Variants of a nanobody against a YbaB/EbfC family protein

The target is a YbaB/EbfC family DNA-binding protein from Mycobacteroides abscessus.

Target sequence: MTTPTTGQPAVSGPAARSAQEIFESLDDHGKNDFVDKELDDVYDGLDRLIKKLGALKVKVESEDGRMAVTVAYNGRTVELYMDDGLTTQRDHLSLEREANELAALAWKEIQRMRQEIENKAIEFMPPG

Starting nanobody, numbered sequentially along the chain: QVQLVESGGGLVQAGGSLRLSCAASGRTFSRSAMGWYRQAPGKQRELVAAISGDGDTDYGDFVKGRFTISRGNAKNTVYLQMNSLSVEDTAVYYCAANKIAILLDNGLILAGYLYWGQGTQVTVSS

Predicted complex (target, then binder):
Amino acid sequence: MTTPTTGQPAVSGPAARSAQEIFESLDDHGKNDFVDKELDDVYDGLDRLIKKLGALKVKVESEDGRMAVTVAYNGRTVELYMDDGLTTQRDHLSLEREANELAALAWKEIQRMRQEIENKAIEFMPPG
Amino acid sequence: QVQLVESGGGLVQAGGSLRLSCAASGRTFSRSAMGWYRQAPGKQRELVAAISGDGDTDYGDFVKGRFTISRGNAKNTVYLQMNSLSVEDTAVYYCAANKIAILLDNGLILAGYLYWGQGTQVTVSS
Repeated sequence: MTTPTTGQPAVSGPAARSAQEIFESLDDHGKNDFVDKELDDVYDGLDRLIKKLGALKVKVESEDGRMAVTVAYNGRTVELYMDDGLTTQRDHLSLEREANELAALAWKEIQRMRQEIENKAIEFMPPG
Repeated sequence: QVQLVESGGGLVQAGGSLRLSCAASGRTFSRSAMGWYRQAPGKQRELVAAISGDGDTDYGDFVKGRFTISRGNAKNTVYLQMNSLSVEDTAVYYCAANKIAILLDNGLILAGYLYWGQGTQVTVSS
């Protein structure tokens, strides 16, 4: 099981002046302080996103809606639902096979989300 | 085959009310989240309201208490009561249900892979 990746930072700013305009107006000391603040804002946004991502789960339902599997972002199965009577109507090997298929679909979706987040986190990392 | 069929749309004066209905068939949705999205011309589709299988609700920020989602007794039907309508509510309203659900903090997000209805037009005149 792989650990969750970093997520997308939150960005919001006022429309009055661009960050570039503010930066150009500063002396050397103010420019250092401005860069430090921008980095802190990015890391704060990433931390909040990582915490939200750690609470994410994916639920996949069977085609008839009588079974559902929920998988946490770390890949752990955290819930299996079966409709009343399903265990008496079907043998346990067929139920296990379907539950595993649903879990695999949930895990595939989690892997897709982790890759997108990794790609976006790299885009927000400063080059140097 | 899964079908979601919307009804109840139409033309209404600003300040008026409409009630949308969505009937789902082809499988049980009793434990699935269902709800409504809308899309106005030239705008992105946005969540209006969602209700989980357990009855928990979520609303888009623009709703501001004007709309109420509810679920029928059999849970394969959802309703959207829309009050205090304004021209900004003019859009095609789509019923949706989870196929693959994304959950946050055990709360419902009607997002991910969804089944969709064909949509029903709501037009609010001034």

All structures and outcomes here are computed predictions, and none has been measured in an experiment.

The first mutant, Lys99 to Arg in CDR3, is predicted to bind the target better than the starting design. The lysine only grazes the target's Val60 and Glu61. With arginine the pose shifts, and both its backbone and side chain hydrogen-bond to the backbone of Glu61. It also lies against the target's Glu61 and Glu63 and forms a salt bridge with the latter, while the binder's Ile102 meets the target's Leu56. Arginine's longer reach and extra hydrogen-bond donors probably suit this acidic stretch. This mutant becomes the parent sequence, on which further mutations are made and judged.

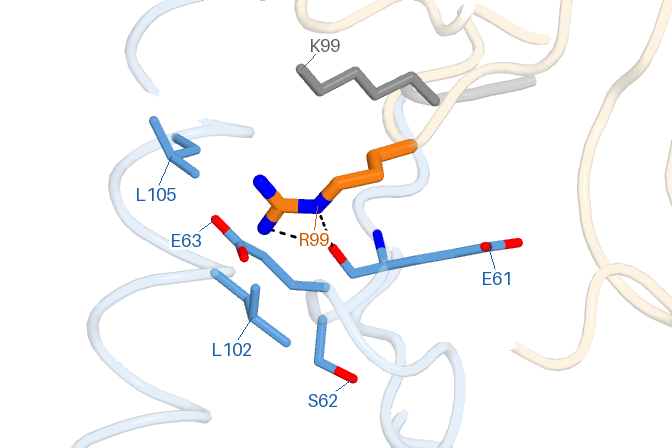
Lys99 to Arg, with the old side chain in gray, the new one in orange and target residues, including Glu61, Ser62 and Glu63, in blue. Only one of the repeated predictions is pictured each time, with dashes for its possible hydrogen bonds; only those that persist from model to model count as bonds in the text.

For Ile100 to Gly in CDR3, the verdict is a large loss in predicted binding. Isoleucine rests on Val60 in a target strand, and with glycine the nanobody cannot be placed reliably. Removing the side chain probably both gives up a hydrophobic contact and loosens the loop.

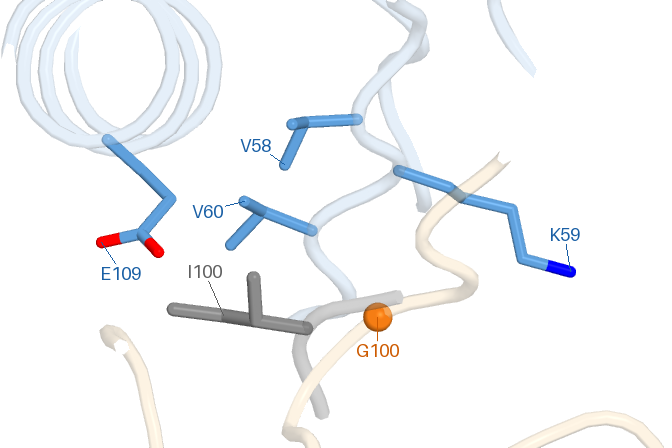
Ile100 to Gly, with the target's Val58, Lys59, Val60 and Glu109.

Arg31 to Met in CDR1 is expected to leave the nanobody less able to bind. In the parent sequence, Arg31 lies against the target's Tyr81, and its backbone hydrogen-bonds to the target's Lys59. The mutant has no dependable pose. Methionine is long and flexible but lacks the flat, charged group that may suit the tyrosine ring.

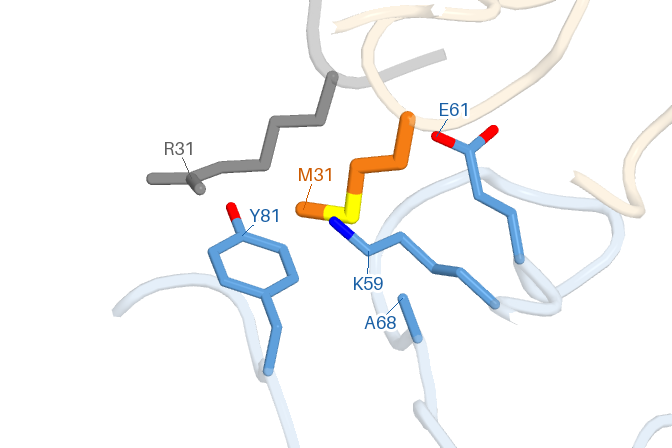
Arg31 to Met, with the target's Lys59, Glu61, Ala68 and Tyr81.

With Arg31 to Leu, predicted binding moves sharply downward. No clear binding mode emerges to show what becomes of the contacts with the target's Lys59 and Tyr81. Both hydrophobic replacements fall short of arginine, and leucine may cost more because it is shorter and branched as well as uncharged.

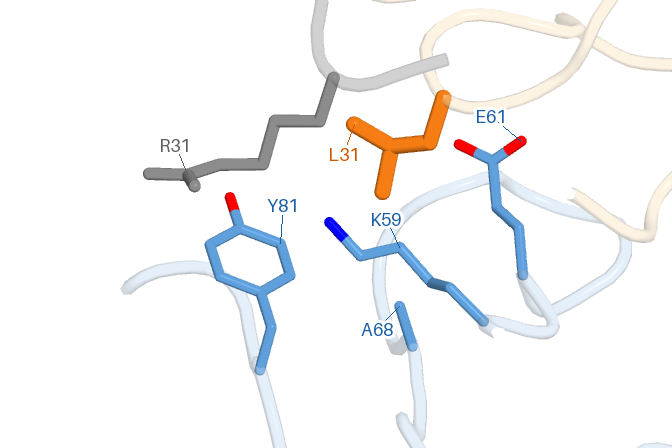
Arg31 to Leu, with the target's Lys59, Glu61, Ala68 and Tyr81.

Ala101 to Arg in CDR3 is modelled as a worse binder than the parent sequence. Alanine pairs backbone to backbone with the target's Lys59, whereas the mutant's placement is uncertain. That hydrogen bond needs no large side chain, and a bulky positive group beside a lysine may disturb it.

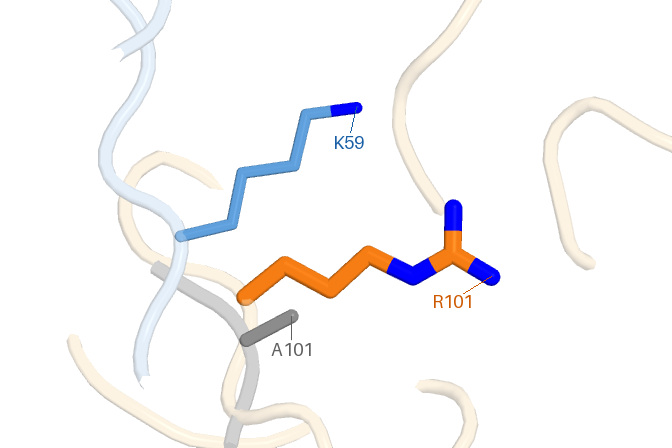
Ala101 to Arg, with the target's Lys59.

Ala33 to Lys in CDR1 comes out as a loss in computed binding. Neither residue keeps a consistent contact with the target, but the pose shifts. The binder's Ile100 gains contact with the target's Glu109, and its Leu103 with the target's Lys59. Meanwhile CDR1 loses several links to the target: Arg27's salt bridge to Glu61, Thr28's contact with Gly65 and Arg31's backbone hydrogen bond to Lys59. The cost seems indirect, perhaps because the larger side chain displaces CDR1.

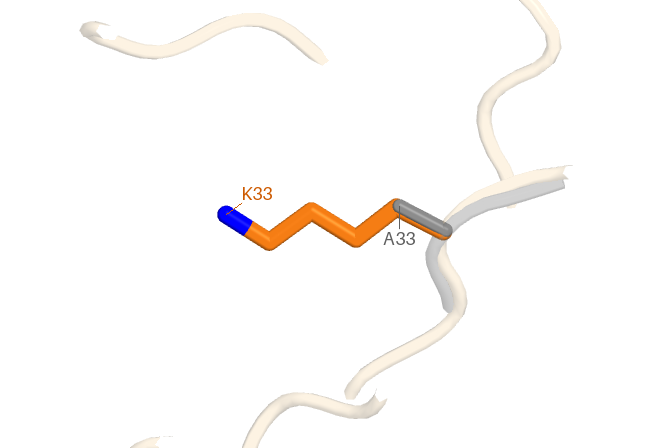
Ala33 to Lys, with the old binder laid onto the new pose and no target residue near enough to draw.

Ile109 to Leu in CDR3 is expected to leave the nanobody about as able to bind as before. Neither isomer touches the target steadily. The pose shifts and the binder's Arg99 loses its salt bridge to the target's Glu63, which suggests that this bridge is not essential to arginine's advantage. The parent sequence keeps Ile109.

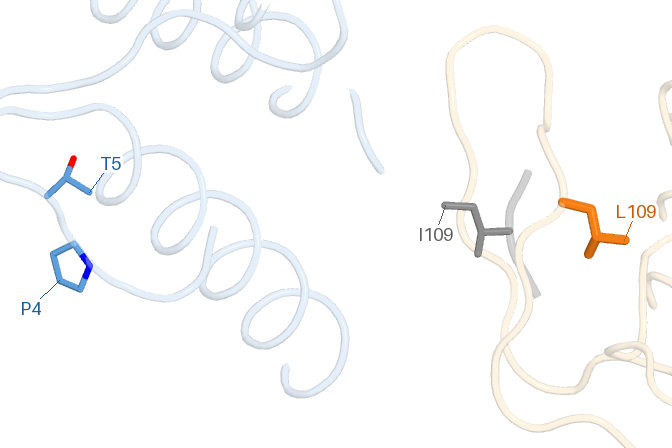
Ile109 to Leu, with the target's Pro4 and Thr5.

With Leu103 to Thr in CDR3, predicted binding moves upward. Both residues pair backbone to backbone with the target's Lys57, although threonine gives up leucine's packing against that lysine. The pose shifts, and the binder's Ile102 moves from the target's Leu56 to Val58. Threonine favors extended strands and tolerates solvent, so it may support the pairing better. The mutation joins Arg99 in the parent sequence.

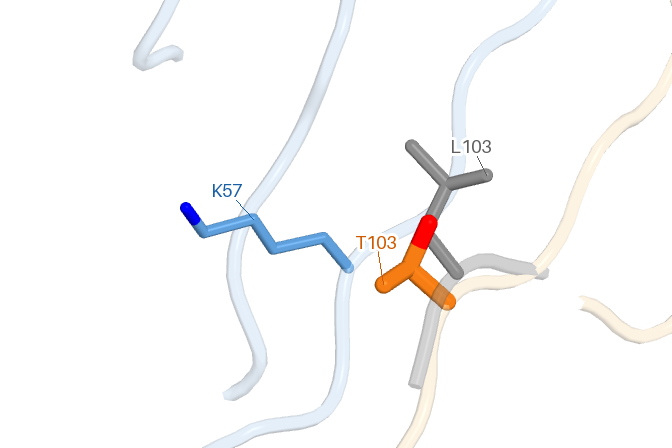
Leu103 to Thr, with the target's Lys57.

Ala101 to Arg, now made alongside Thr103, is predicted to be a far worse binder than the parent sequence. Alanine's backbone hydrogen bond with the target's Lys59 again gives way to an uncertain pose. A penalty in both backgrounds suggests that arginine itself fits poorly here.

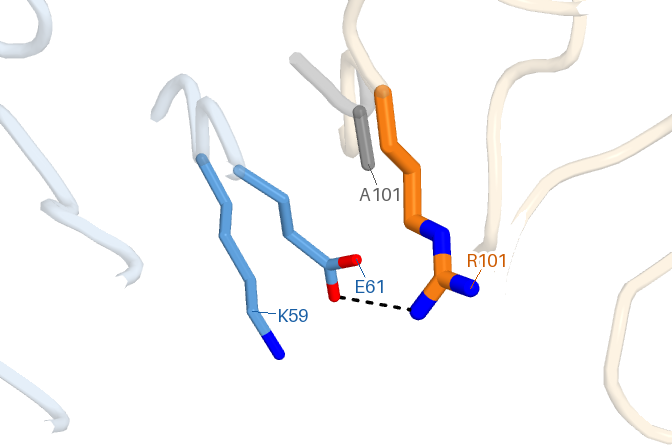
Ala101 to Arg, with the target's Lys59 and Glu61.

For Thr103 to Glu, the computed verdict is a large loss of binding. The backbone pairing with the target's Lys57 survives, and the backbone of the binder's Ser32 gains a hydrogen bond to the target's Glu61, so the contacts do not explain the result. Glutamate's weaker preference for strands may contribute. No salt bridge to Lys57 appears, despite the opposite charges.

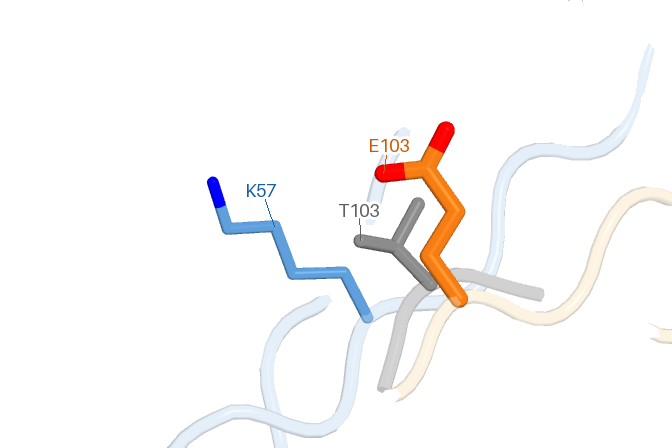
Thr103 to Glu, with the target's Lys57.

Leu104 to Tyr in CDR3 is expected to leave the nanobody much less able to bind. Leucine sits against the target's Leu56, while the tyrosine mutant finds no convincing position on the target. A rigid ring with a polar tip may be too large for this hydrophobic spot.

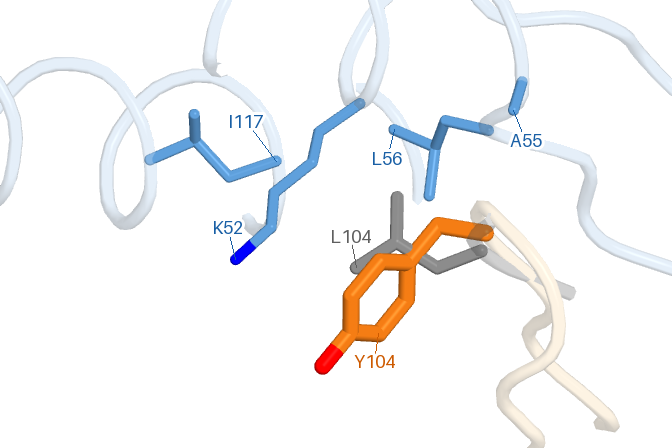
Leu104 to Tyr, with the target's Lys52, Ala55, Leu56 and Ile117.

Arg27 to Ser in CDR1 sends predicted binding steeply downward. Arginine forms a salt bridge with the target's Glu61 and lies along Glu63 and Asp64 in the adjoining loop. With serine the complex cannot be modelled reliably, probably because a short, neutral side chain has neither the reach nor the charge for this acidic patch.

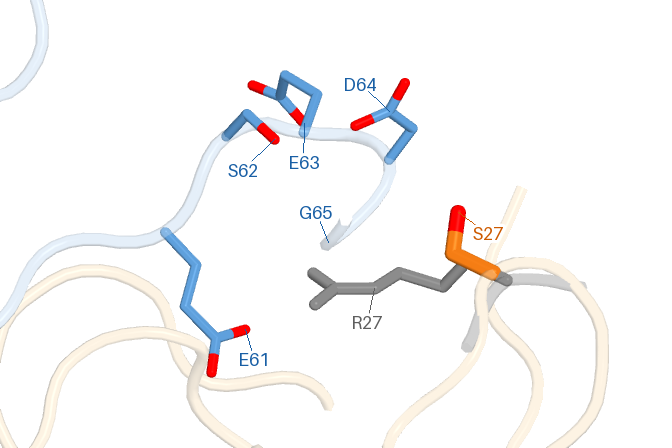
Arg27 to Ser, with the mutant laid onto the earlier pose beside the target's Glu61, Ser62, Glu63, Asp64 and Gly65.

Asp105 to Pro in CDR3 is modelled as a far worse binder than the parent sequence. Aspartate touches Lys52 in a target helix, and proline touches the target's Ala55 instead. The binder also loses Arg99's salt bridge to the target's Glu63 and Ile102's contact with the target's Val58. Proline restricts the backbone and may distort the preceding stretch of CDR3.

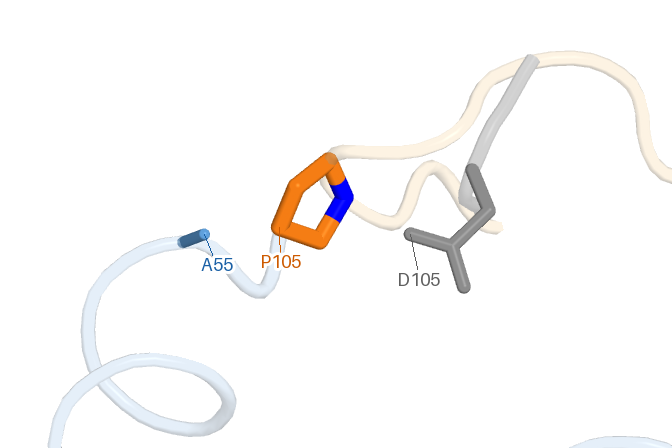
Asp105 to Pro, with the old binder laid onto the new pose beside the target's Ala55.

Ile100 to Trp comes out as a large loss in predicted binding. Isoleucine's fit against the target's Val60 is replaced by no well-defined pose. Since glycine also fares badly, this position seems to need a medium-sized hydrophobic side chain, with tryptophan probably too bulky.

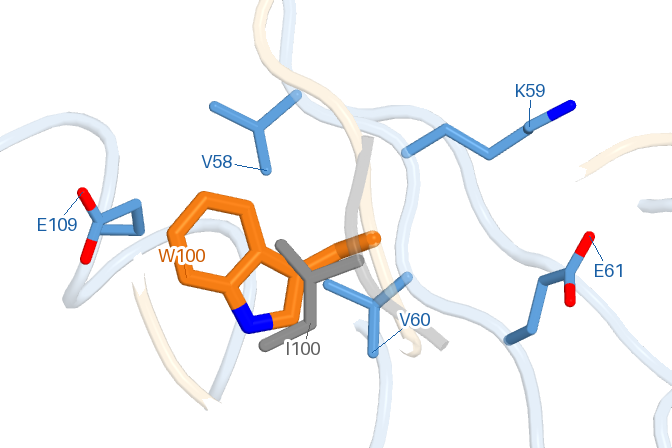
Ile100 to Trp, with the target's Val58, Lys59, Val60, Glu61 and Glu109.

Asp105 to Tyr is expected to leave the nanobody far better able to bind. Tyrosine, like aspartate, lies against the target's Lys52. Elsewhere the binder's Thr103 now packs against the target's Lys57, and its Leu104 and Ile109 both reach the target's Met113. Some links to the target are given up: Thr28's contact with Gly65, Arg31's backbone hydrogen bond to Lys59 and Arg99's packing against Glu63. The ring may cover lysine's hydrocarbon stem better than aspartate does, and the added hydrophobic packing probably outweighs the losses. Tyr105 is carried into the parent sequence.

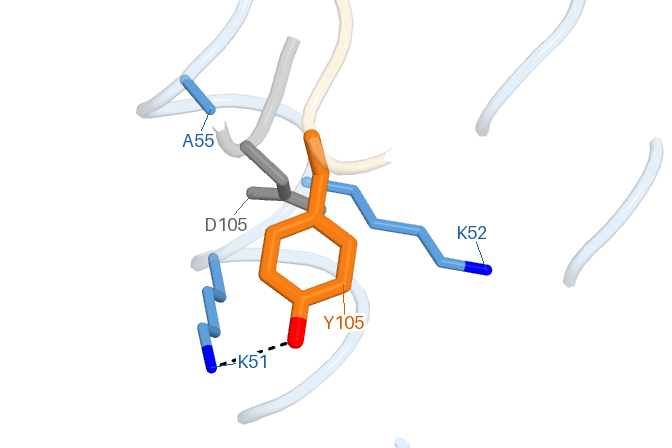
Asp105 to Tyr, with the target's Lys51, Lys52 and Ala55.

With Leu114 to Thr in CDR3, predicted binding moves downward. Leucine touches the target's Glu63, whereas the shorter threonine makes no lasting contact. The binder's Thr28 gains a backbone pairing with the target's Asp64 and contact with Gly65, and the backbone of the binder's Ser32 hydrogen-bonds to the target's Glu61. These additions apparently do not make up for the missing leucine, and Leu114 stays.

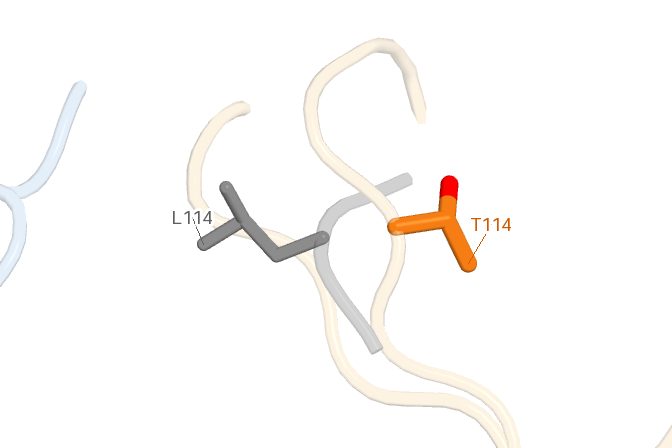
Leu114 to Thr, with the old binder laid onto the new pose and no target residue near enough to draw.

The best design overall combines Lys99 to Arg, Leu103 to Thr and Asp105 to Tyr. It has a confidently modelled interface and is predicted to bind far better than the starting nanobody.

Final sequence: QVQLVESGGGLVQAGGSLRLSCAASGRTFSRSAMGWYRQAPGKQRELVAAISGDGDTDYGDFVKGRFTISRGNAKNTVYLQMNSLSVEDTAVYYCAANRIAITLYNGLILAGYLYWGQGTQVTVSS

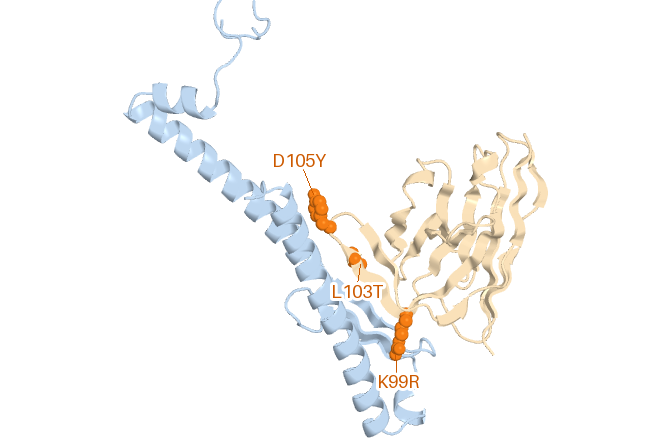
The whole final complex, with the target in pale blue, the binder in pale orange and the side chains that differ from the start as orange spheres.

The predictions favor a binder whose CDR3 runs along the target's strand, with positions 99, 101 and 103 pairing backbone to backbone with the target's Glu61, Lys59 and Lys57. Among the residues tried, they prefer arginine at 99, a small alanine at 101 and threonine at 103. Medium-sized hydrophobic side chains supply the packing: Ile100 on the target's Val60 and Glu109, Ile102 on its Val58 and Met113, and Leu104 and Ile109 on Met113. Tyrosine is favored at 105, beside the target's Lys52, and leucine at 114, beside its Glu63. In CDR1, arginine is preferred both at 27, facing the target's acidic Glu61 to Asp64 stretch, and at 31, against its Tyr81, while Ser32 adds a hydrogen bond to Glu61.

The predictions disfavor the neutral replacements tried at 27 and 31, lysine at 33, glycine or tryptophan at 100, arginine at 101, glutamate at 103, tyrosine at 104, proline at 105 and threonine at 114. They also caution against choosing by charge alone: beside the target's Lys52 and Lys57, tyrosine and threonine respectively are expected to bind much better than the acidic residues tried there.